# Redesigning a nanobody against a helical bacterial protein

The starting design is a 118-residue nanobody that lies across the helices of its target, a protein from Acidobacteriales bacterium 59-55 annotated as "P pilus assembly/Cpx signaling pathway, periplasmic inhibitor/zinc-resistance associated protein". All structures and outcomes here are model predictions rather than measurements.

Target: MSSKLNLTDDQKAKITPIIADRQTQMRALMADTSGRRLRKARKAKSIMSDSDKKIQAVLTSDQRKTYAQMKEQRKEQLQERRQQHAGSDMQ

Starting nanobody: EVQLVESGGGLVQPGGSLRLSCAASGYTDSIFFTGWYRQAPGKGREFVAAILRNGITVYADSVKGRFTISRDNSKNTVYLQMNSLRAEDTAVYYCAAVEGIFFAGDYWGQGTQVTVSS

The predicted pose of the binder on its target:
Amino acid sequence: MSSKLNLTDDQKAKITPIIADRQTQMRALMADTSGRRLRKARKAKSIMSDSDKKIQAVLTSDQRKTYAQMKEQRKEQLQERRQQHAGSDMQ
Amino acid sequence: EVQLVESGGGLVQPGGSLRLSCAASGYTDSIFFTGWYRQAPGKGREFVAAILRNGITVYADSVKGRFTISRDNSKNTVYLQMNSLRAEDTAVYYCAAVEGIFFAGDYWGQGTQVTVSS
């Protein structure tokens, strides 16, 4: 997973606290029983987007290209899986 | 399944030392780091220290120079050596194993109480 980005030791050290902060925020959100489901979904998306921006700031331009490709491949995999299930369900 | 069990918490005087242990089982290649978080009364949970698969260590600024994280791979155990303890270090300490850069997968222990009181 991280091997495709070829992260340096320095980059790994800088990214670790960004991920740690993301996990702290997500755990607090999941523990909060006062919020509505849609509000929690929006906040979860915001937490992930903010951490994504911080991670990209640590990457080189070449690594950001690889990172973007990995994200696009993930979208394609989810779309292919959704199409396969839709095709099966139409029977 | 990753399972984490913390131990070593207790009551200690300011300036004292304590060593926490996190025994792990079921580790997978997807774990990016294993580490410690803490949660003081009335506060949110905060990052303390992490050790990555390749042995790199990362610390929160508030504990640098006082806390040391280490790992014994033969025992699948991660340690947190806490020196020069202060009242503000009082918290429940949680061991966590965190997956991947892109995914929010994590595993947590039940926590161990550390109390620093004169």

Numbering runs sequentially along each chain, without an antibody scheme. In binder CDR1, F32 and F33 cover target I15, T16, I19 and A20. CDR2 lies along target D9 to P17, with binder N54 hydrogen-bonded to D9. CDR3 reaches target R22, Q23, Y67, M70 and R74, while the framework meets target A20 and R27. Each design is built on the running best and compared with it.

## A50M + L52N

What follows from A50M + L52N in CDR2? A large predicted loss, with no reliable pose. Binder A50 only grazes target T16, while L52 rests against K12 and T16. Methionine may crowd the site, and asparagine gives up a hydrophobic surface.

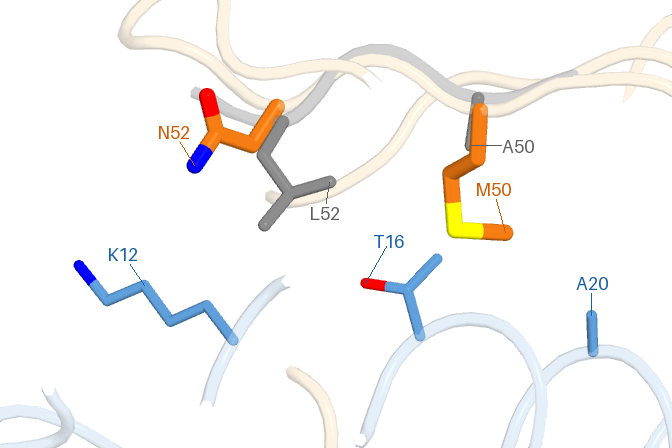
L52N and A50M overlaid on the earlier pose near target K12, T16 and A20, with old side chains gray, new ones orange and target residues blue. The close-ups each come from a single predicted structure, whose polar contacts are dashed; the text counts only contacts that most of the models share.

## F33W + L52R

How does F33W + L52R fare? It is predicted to be very harmful, and the binder finds no dependable placement. Tryptophan may be too bulky where F33 meets target T16, I19 and A20, and arginine brings positive charge toward target K12.

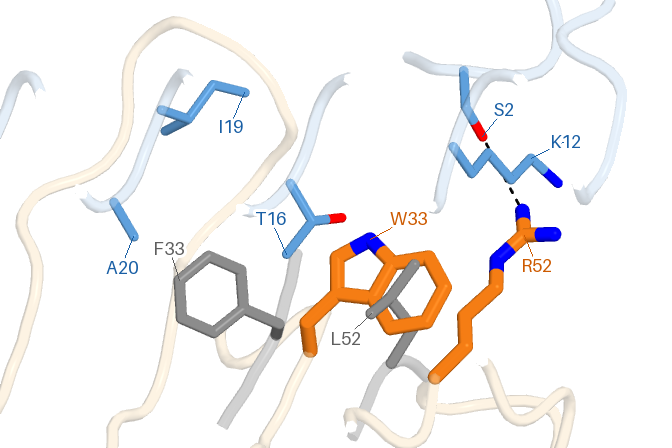
L52R and F33W near target K12, T16, I19 and A20.

## F32S + N54P + I56N + A104Y

What about F32S + N54P + I56N + A104Y, spread over all three loops? Predicted binding is greatly reduced, and the pose is uncertain. The replacements remove the ring on target I15 and I19, the amide bonded to D9 and the hydrophobic group beside K12, while adding bulk near R22. Any could contribute.

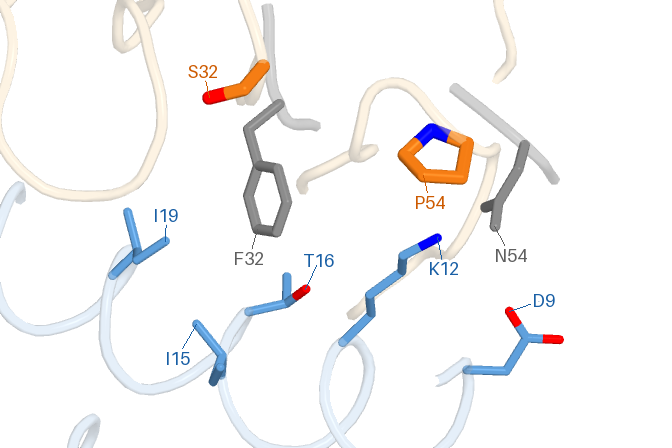
F32S and N54P near target D9, I15 and I19.

## F33Y + F102L

What does F33Y + F102L do? It is predicted to be harmless, with no gain, so the start remains the running best. Binder Y33 keeps target T16 and I19 but loses A20. In CDR3, L102 keeps target Y67 and M70 and trades M1 for K71, suggesting that this patch does not require a ring.

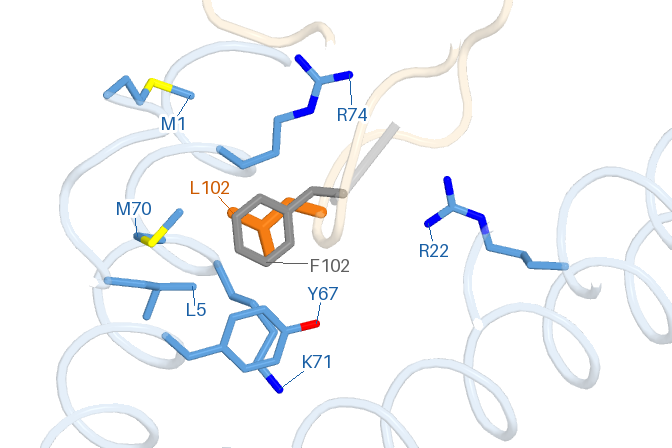
F102L near target M1, Y67, M70 and K71.

## A50L + V98K + G100H + A104N

How does the interface respond to A50L + V98K + G100H + A104N? With a large predicted loss and no trustworthy pose. All four original residues are small and only brush the target. Larger ones may not fit, and binder K98 would put a charge beside hydrophobic target I19.

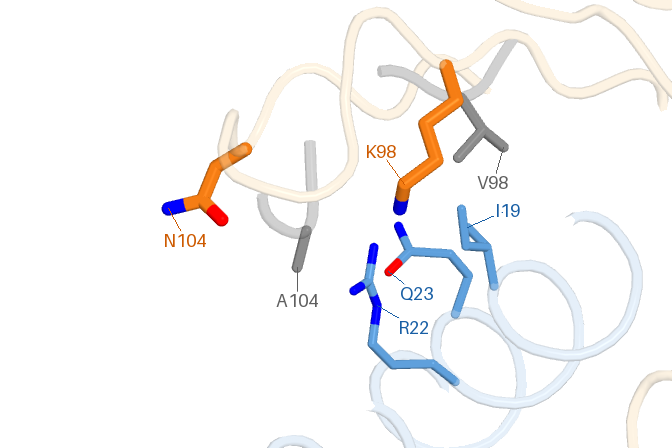
V98K and A104N overlaid on the earlier pose near target I19, R22 and Q23.

## F33R + I56P + V58S + G105L

Where does F33R + I56P + V58S + G105L lead? Predicted binding is sharply reduced, with no settled placement. Binder F33, I56 and V58 line the target helix from D9 to A20, so charge, proline and a small polar group plausibly disrupt that hydrophobic strip. G105 has no steady contact to lose.

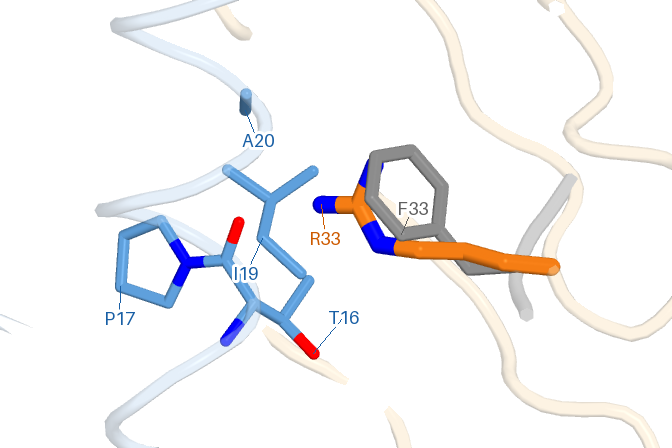
F33R overlaid on the earlier pose near target T16, I19 and A20.

## S30K + F33Y + I56P + F103L

What comes of S30K + F33Y + I56P + F103L? A predicted loss. Binder K30 makes no steady contact, Y33 loses target A20, and L103 leaves target M1 and R74 for M48. P56 shifts from target D9 toward A13, and N54's hydrogen bond to D9 disappears, perhaps because proline constrains the loop. Binder Y37 gains a hydrogen bond to target Q23 as D106 loses its own.

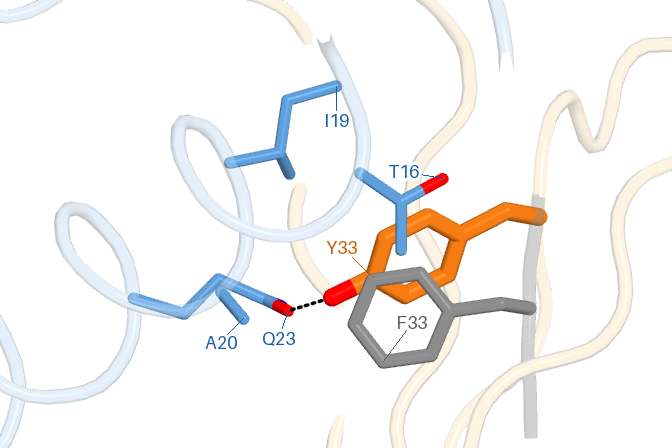
F33Y near target T16, I19 and A20.

## I56L + A104Q

What is the effect of I56L + A104Q? It is predicted to be helpful, and the pair enters the running best. Binder L56 keeps target D9 and K12 and adds A13. The longer Q104 reaches target R74, whereas alanine only skims R22 and Q23. Framework Y37 also hydrogen-bonds to target Q23. Better reach at either replaced position could explain the gain.

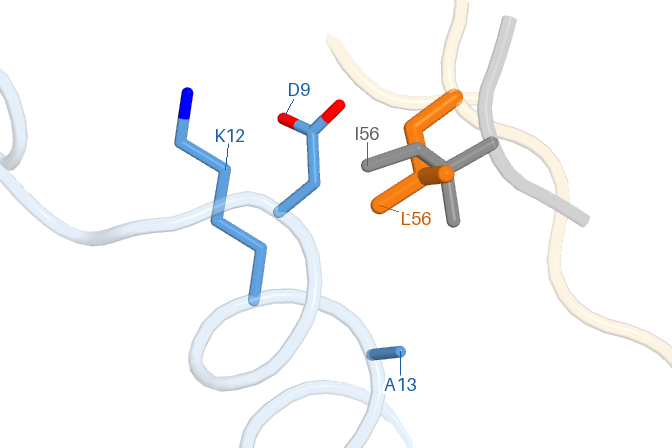
I56L near target D9, K12 and A13.

## F32N + L52Y

How does F32N + L52Y compare? Predicted binding is reduced. Binder Y52 stays against target K12 and adds hydrogen bonds to its backbone and to T16. But N32 touches only target M1, abandoning phenylalanine's contacts with S2, I15 and I19. The new bonds apparently cannot repay the lost hydrophobic cover.

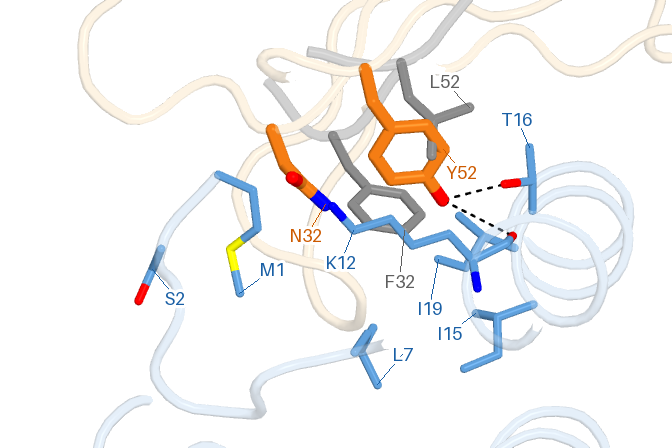
F32N and L52Y near target K12, I15, T16 and I19.

## F32I + L52I + A96V + F102P

What happens with F32I + L52I + A96V + F102P? The predicted loss is large, and no convincing pose emerges. The side chains stay nonpolar, so shape may be responsible. Branching changes near target I19, K12 and Q23, and proline restricts the CDR3 backbone facing target Y67, M70 and K71.

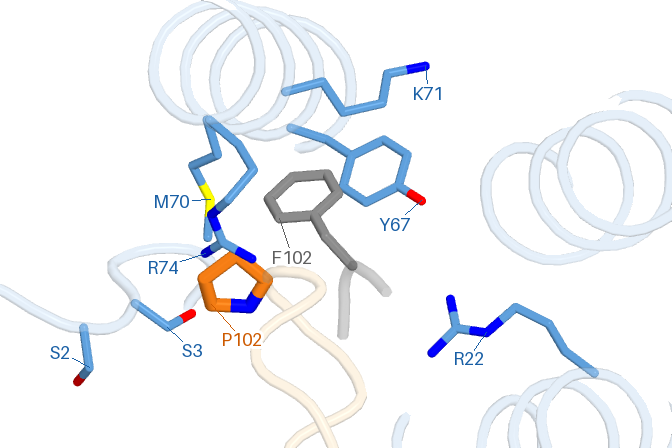
F102P near target Y67, M70 and K71.

## L56F + F102D

And L56F + F102D? The pair is predicted to be harmful. Binder F56 touches the same residues as leucine, while D102 keeps target Y67 and K71 but loses M70. Aspartate probably suits this partly hydrophobic patch poorly, even though binder E99 gains a salt bridge and Q104 a hydrogen bond to target R74.

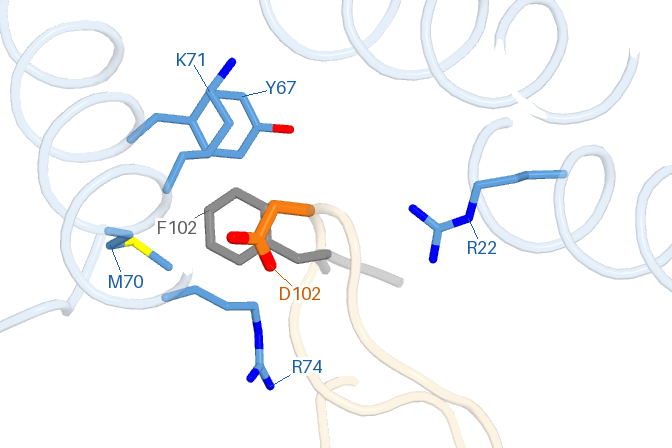
F102D near target Y67, M70, K71 and R74.

## L56G + F103L

What does L56G + F103L bring? A large predicted loss. Without a side chain, binder G56 lets go of target D9, K12 and A13. F103 sits on target M26 and M48 in the running best, while L103 only grazes R22, M48 and R74. Both loops lose contact, so the cause cannot be pinned on either.

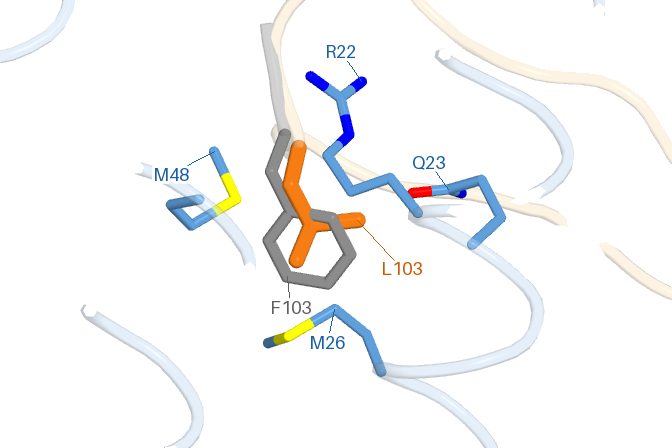
F103L near target R22, M26 and M48.

## L56E + Q104W

How does L56E + Q104W turn out? Predicted binding is much reduced, and the placement is unreliable. Glutamate might pair with target K12, but it also approaches acidic D9 and replaces a hydrophobic contact. Tryptophan may be too large beside target R74.

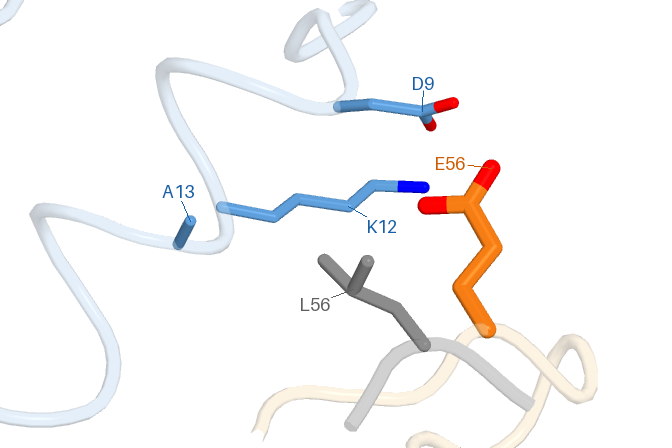
L56E near target D9, K12 and A13.

## G100Q + F103Y

What difference does G100Q + F103Y make? Predicted binding is essentially unchanged, and neither replacement is kept. Binder Q100 touches the target only lightly, while Y103 retains target M26 and M48 and adds R22. Small contact gains and losses elsewhere may cancel.

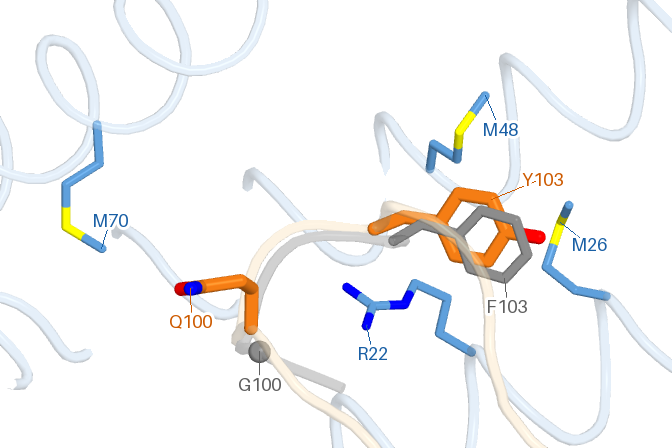
F103Y and G100Q near target R22, M26, M48 and M70.

## V98I + F102W + F103E + D106E

What results from V98I + F102W + F103E + D106E in CDR3? A predicted loss. Binder W102 adds target R74, and E106 gains a salt bridge to R27 and a hydrogen bond to Q23. However, I98 loses target I19, E103 leaves M26 and M48, and Y37's bond to Q23 vanishes. The added contacts seem insufficient to compensate.

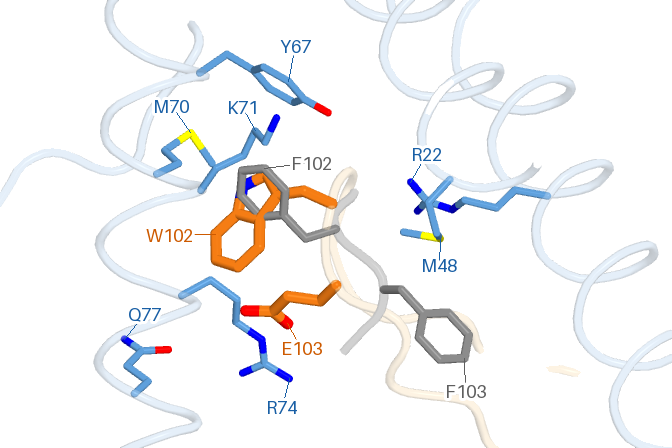
F102W and F103E near target R22, M48, Y67, M70 and R74.

## T28L + S30N + F102L + F103G

How does T28L + S30N + F102L + F103G perform? Predicted binding is improved, and all four join the running best. Binder positions 28 and 30 in CDR1 make no steady contact before or after. L102 retains target Y67, M70 and K71, G103 gives up M26 and M48, and F32 adds L7. These contacts do not readily explain the gain, though glycine might let CDR3 settle more easily.

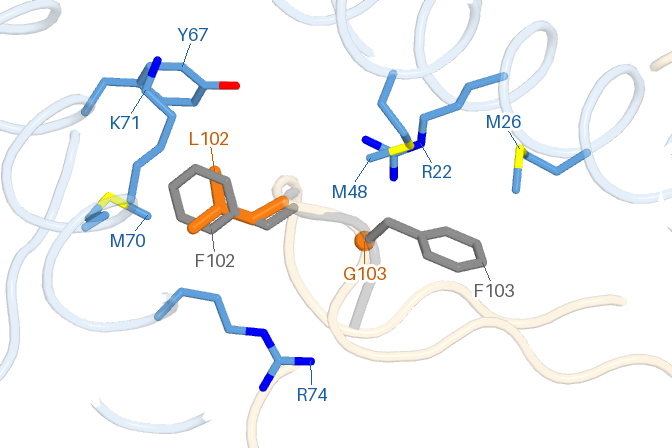
F102L and F103G near target M26, M48, Y67, M70 and K71.

## F33Y + G103F

What follows from F33Y + G103F? It is predicted to be harmful. The restored ring at binder position 103 meets target R22, Q23 and M48, but Y33 again loses A20. Binder Y37's hydrogen bond to target Q23 also goes, although D106 gains one. F33Y appeared earlier in a harmless pair, so suspicion leans toward G103F without isolating it.

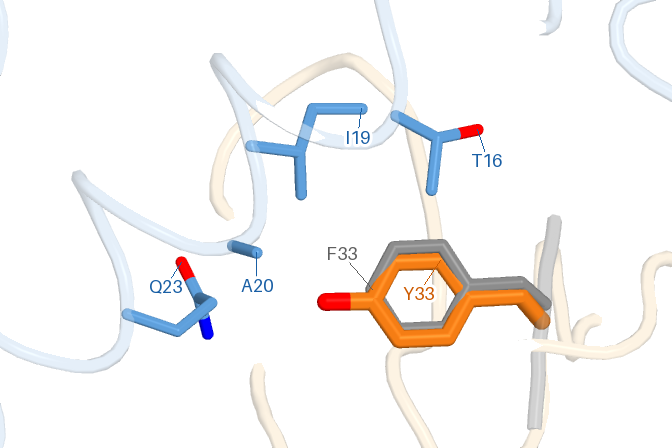
F33Y near target T16, I19, A20 and Q23.

## T34I + A96G

What does T34I + A96G change? It gives a predicted gain, and both replacements are kept. Binder position 34 in CDR1 still makes no steady contact, and position 96 at the base of CDR3 still only brushes target Q23. Neighboring A97, however, gains a backbone hydrogen bond to Q23, suggesting an indirect adjustment of the loop.

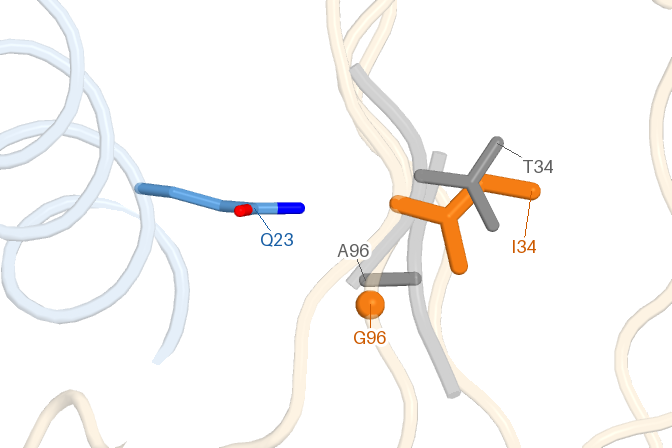
A96G and T34I with target Q23.

## What this target wants

The best design overall carries T28L + S30N + T34I + I56L + A96G + F102L + F103G + A104Q. Its predicted binding is greatly improved over the start, and its modelled interface is confident.

Final nanobody: EVQLVESGGGLVQPGGSLRLSCAASGYLDNIFFIGWYRQAPGKGREFVAAILRNGLTVYADSVKGRFTISRDNSKNTVYLQMNSLRAEDTAVYYCGAVEGILGQGDYWGQGTQVTVSS

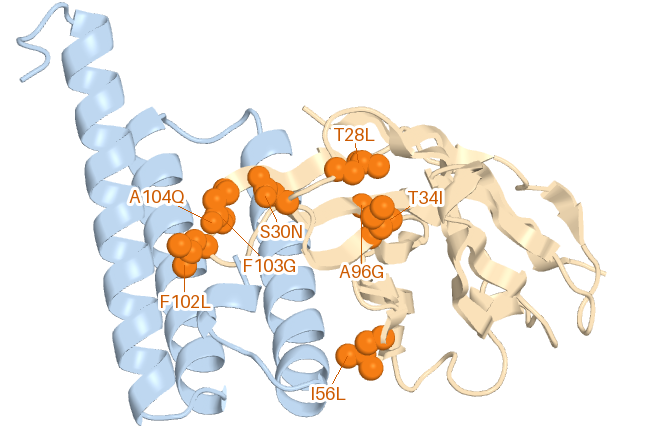
The final complex, with the target pale blue, the binder pale orange and side chains that differ from the start as orange spheres.

The predictions favor a hydrophobic strip along the target helix: phenylalanines at binder positions 32 and 33 around target I19, and L52, L56 and V58 across K12, A13 and T16. Polar anchors flank it, with binder N54 hydrogen-bonded to target D9, Y37 and the A97 backbone to Q23, and the I101 backbone to R22. Framework F47 and W108 add cover over target A20 and R27.

In CDR3, they favor leucine at 102 against target Y67, M70 and K71, glutamine at 104 against R74, and glycines at 96 and 103. These replacements come in groups, so their individual contributions remain uncertain.

The predictions argue against charged or small polar residues in the hydrophobic strip, prolines in the contacting loops, and added bulk at binder position 50. They also discourage trading hydrophobic packing for extra hydrogen bonds or salt bridges.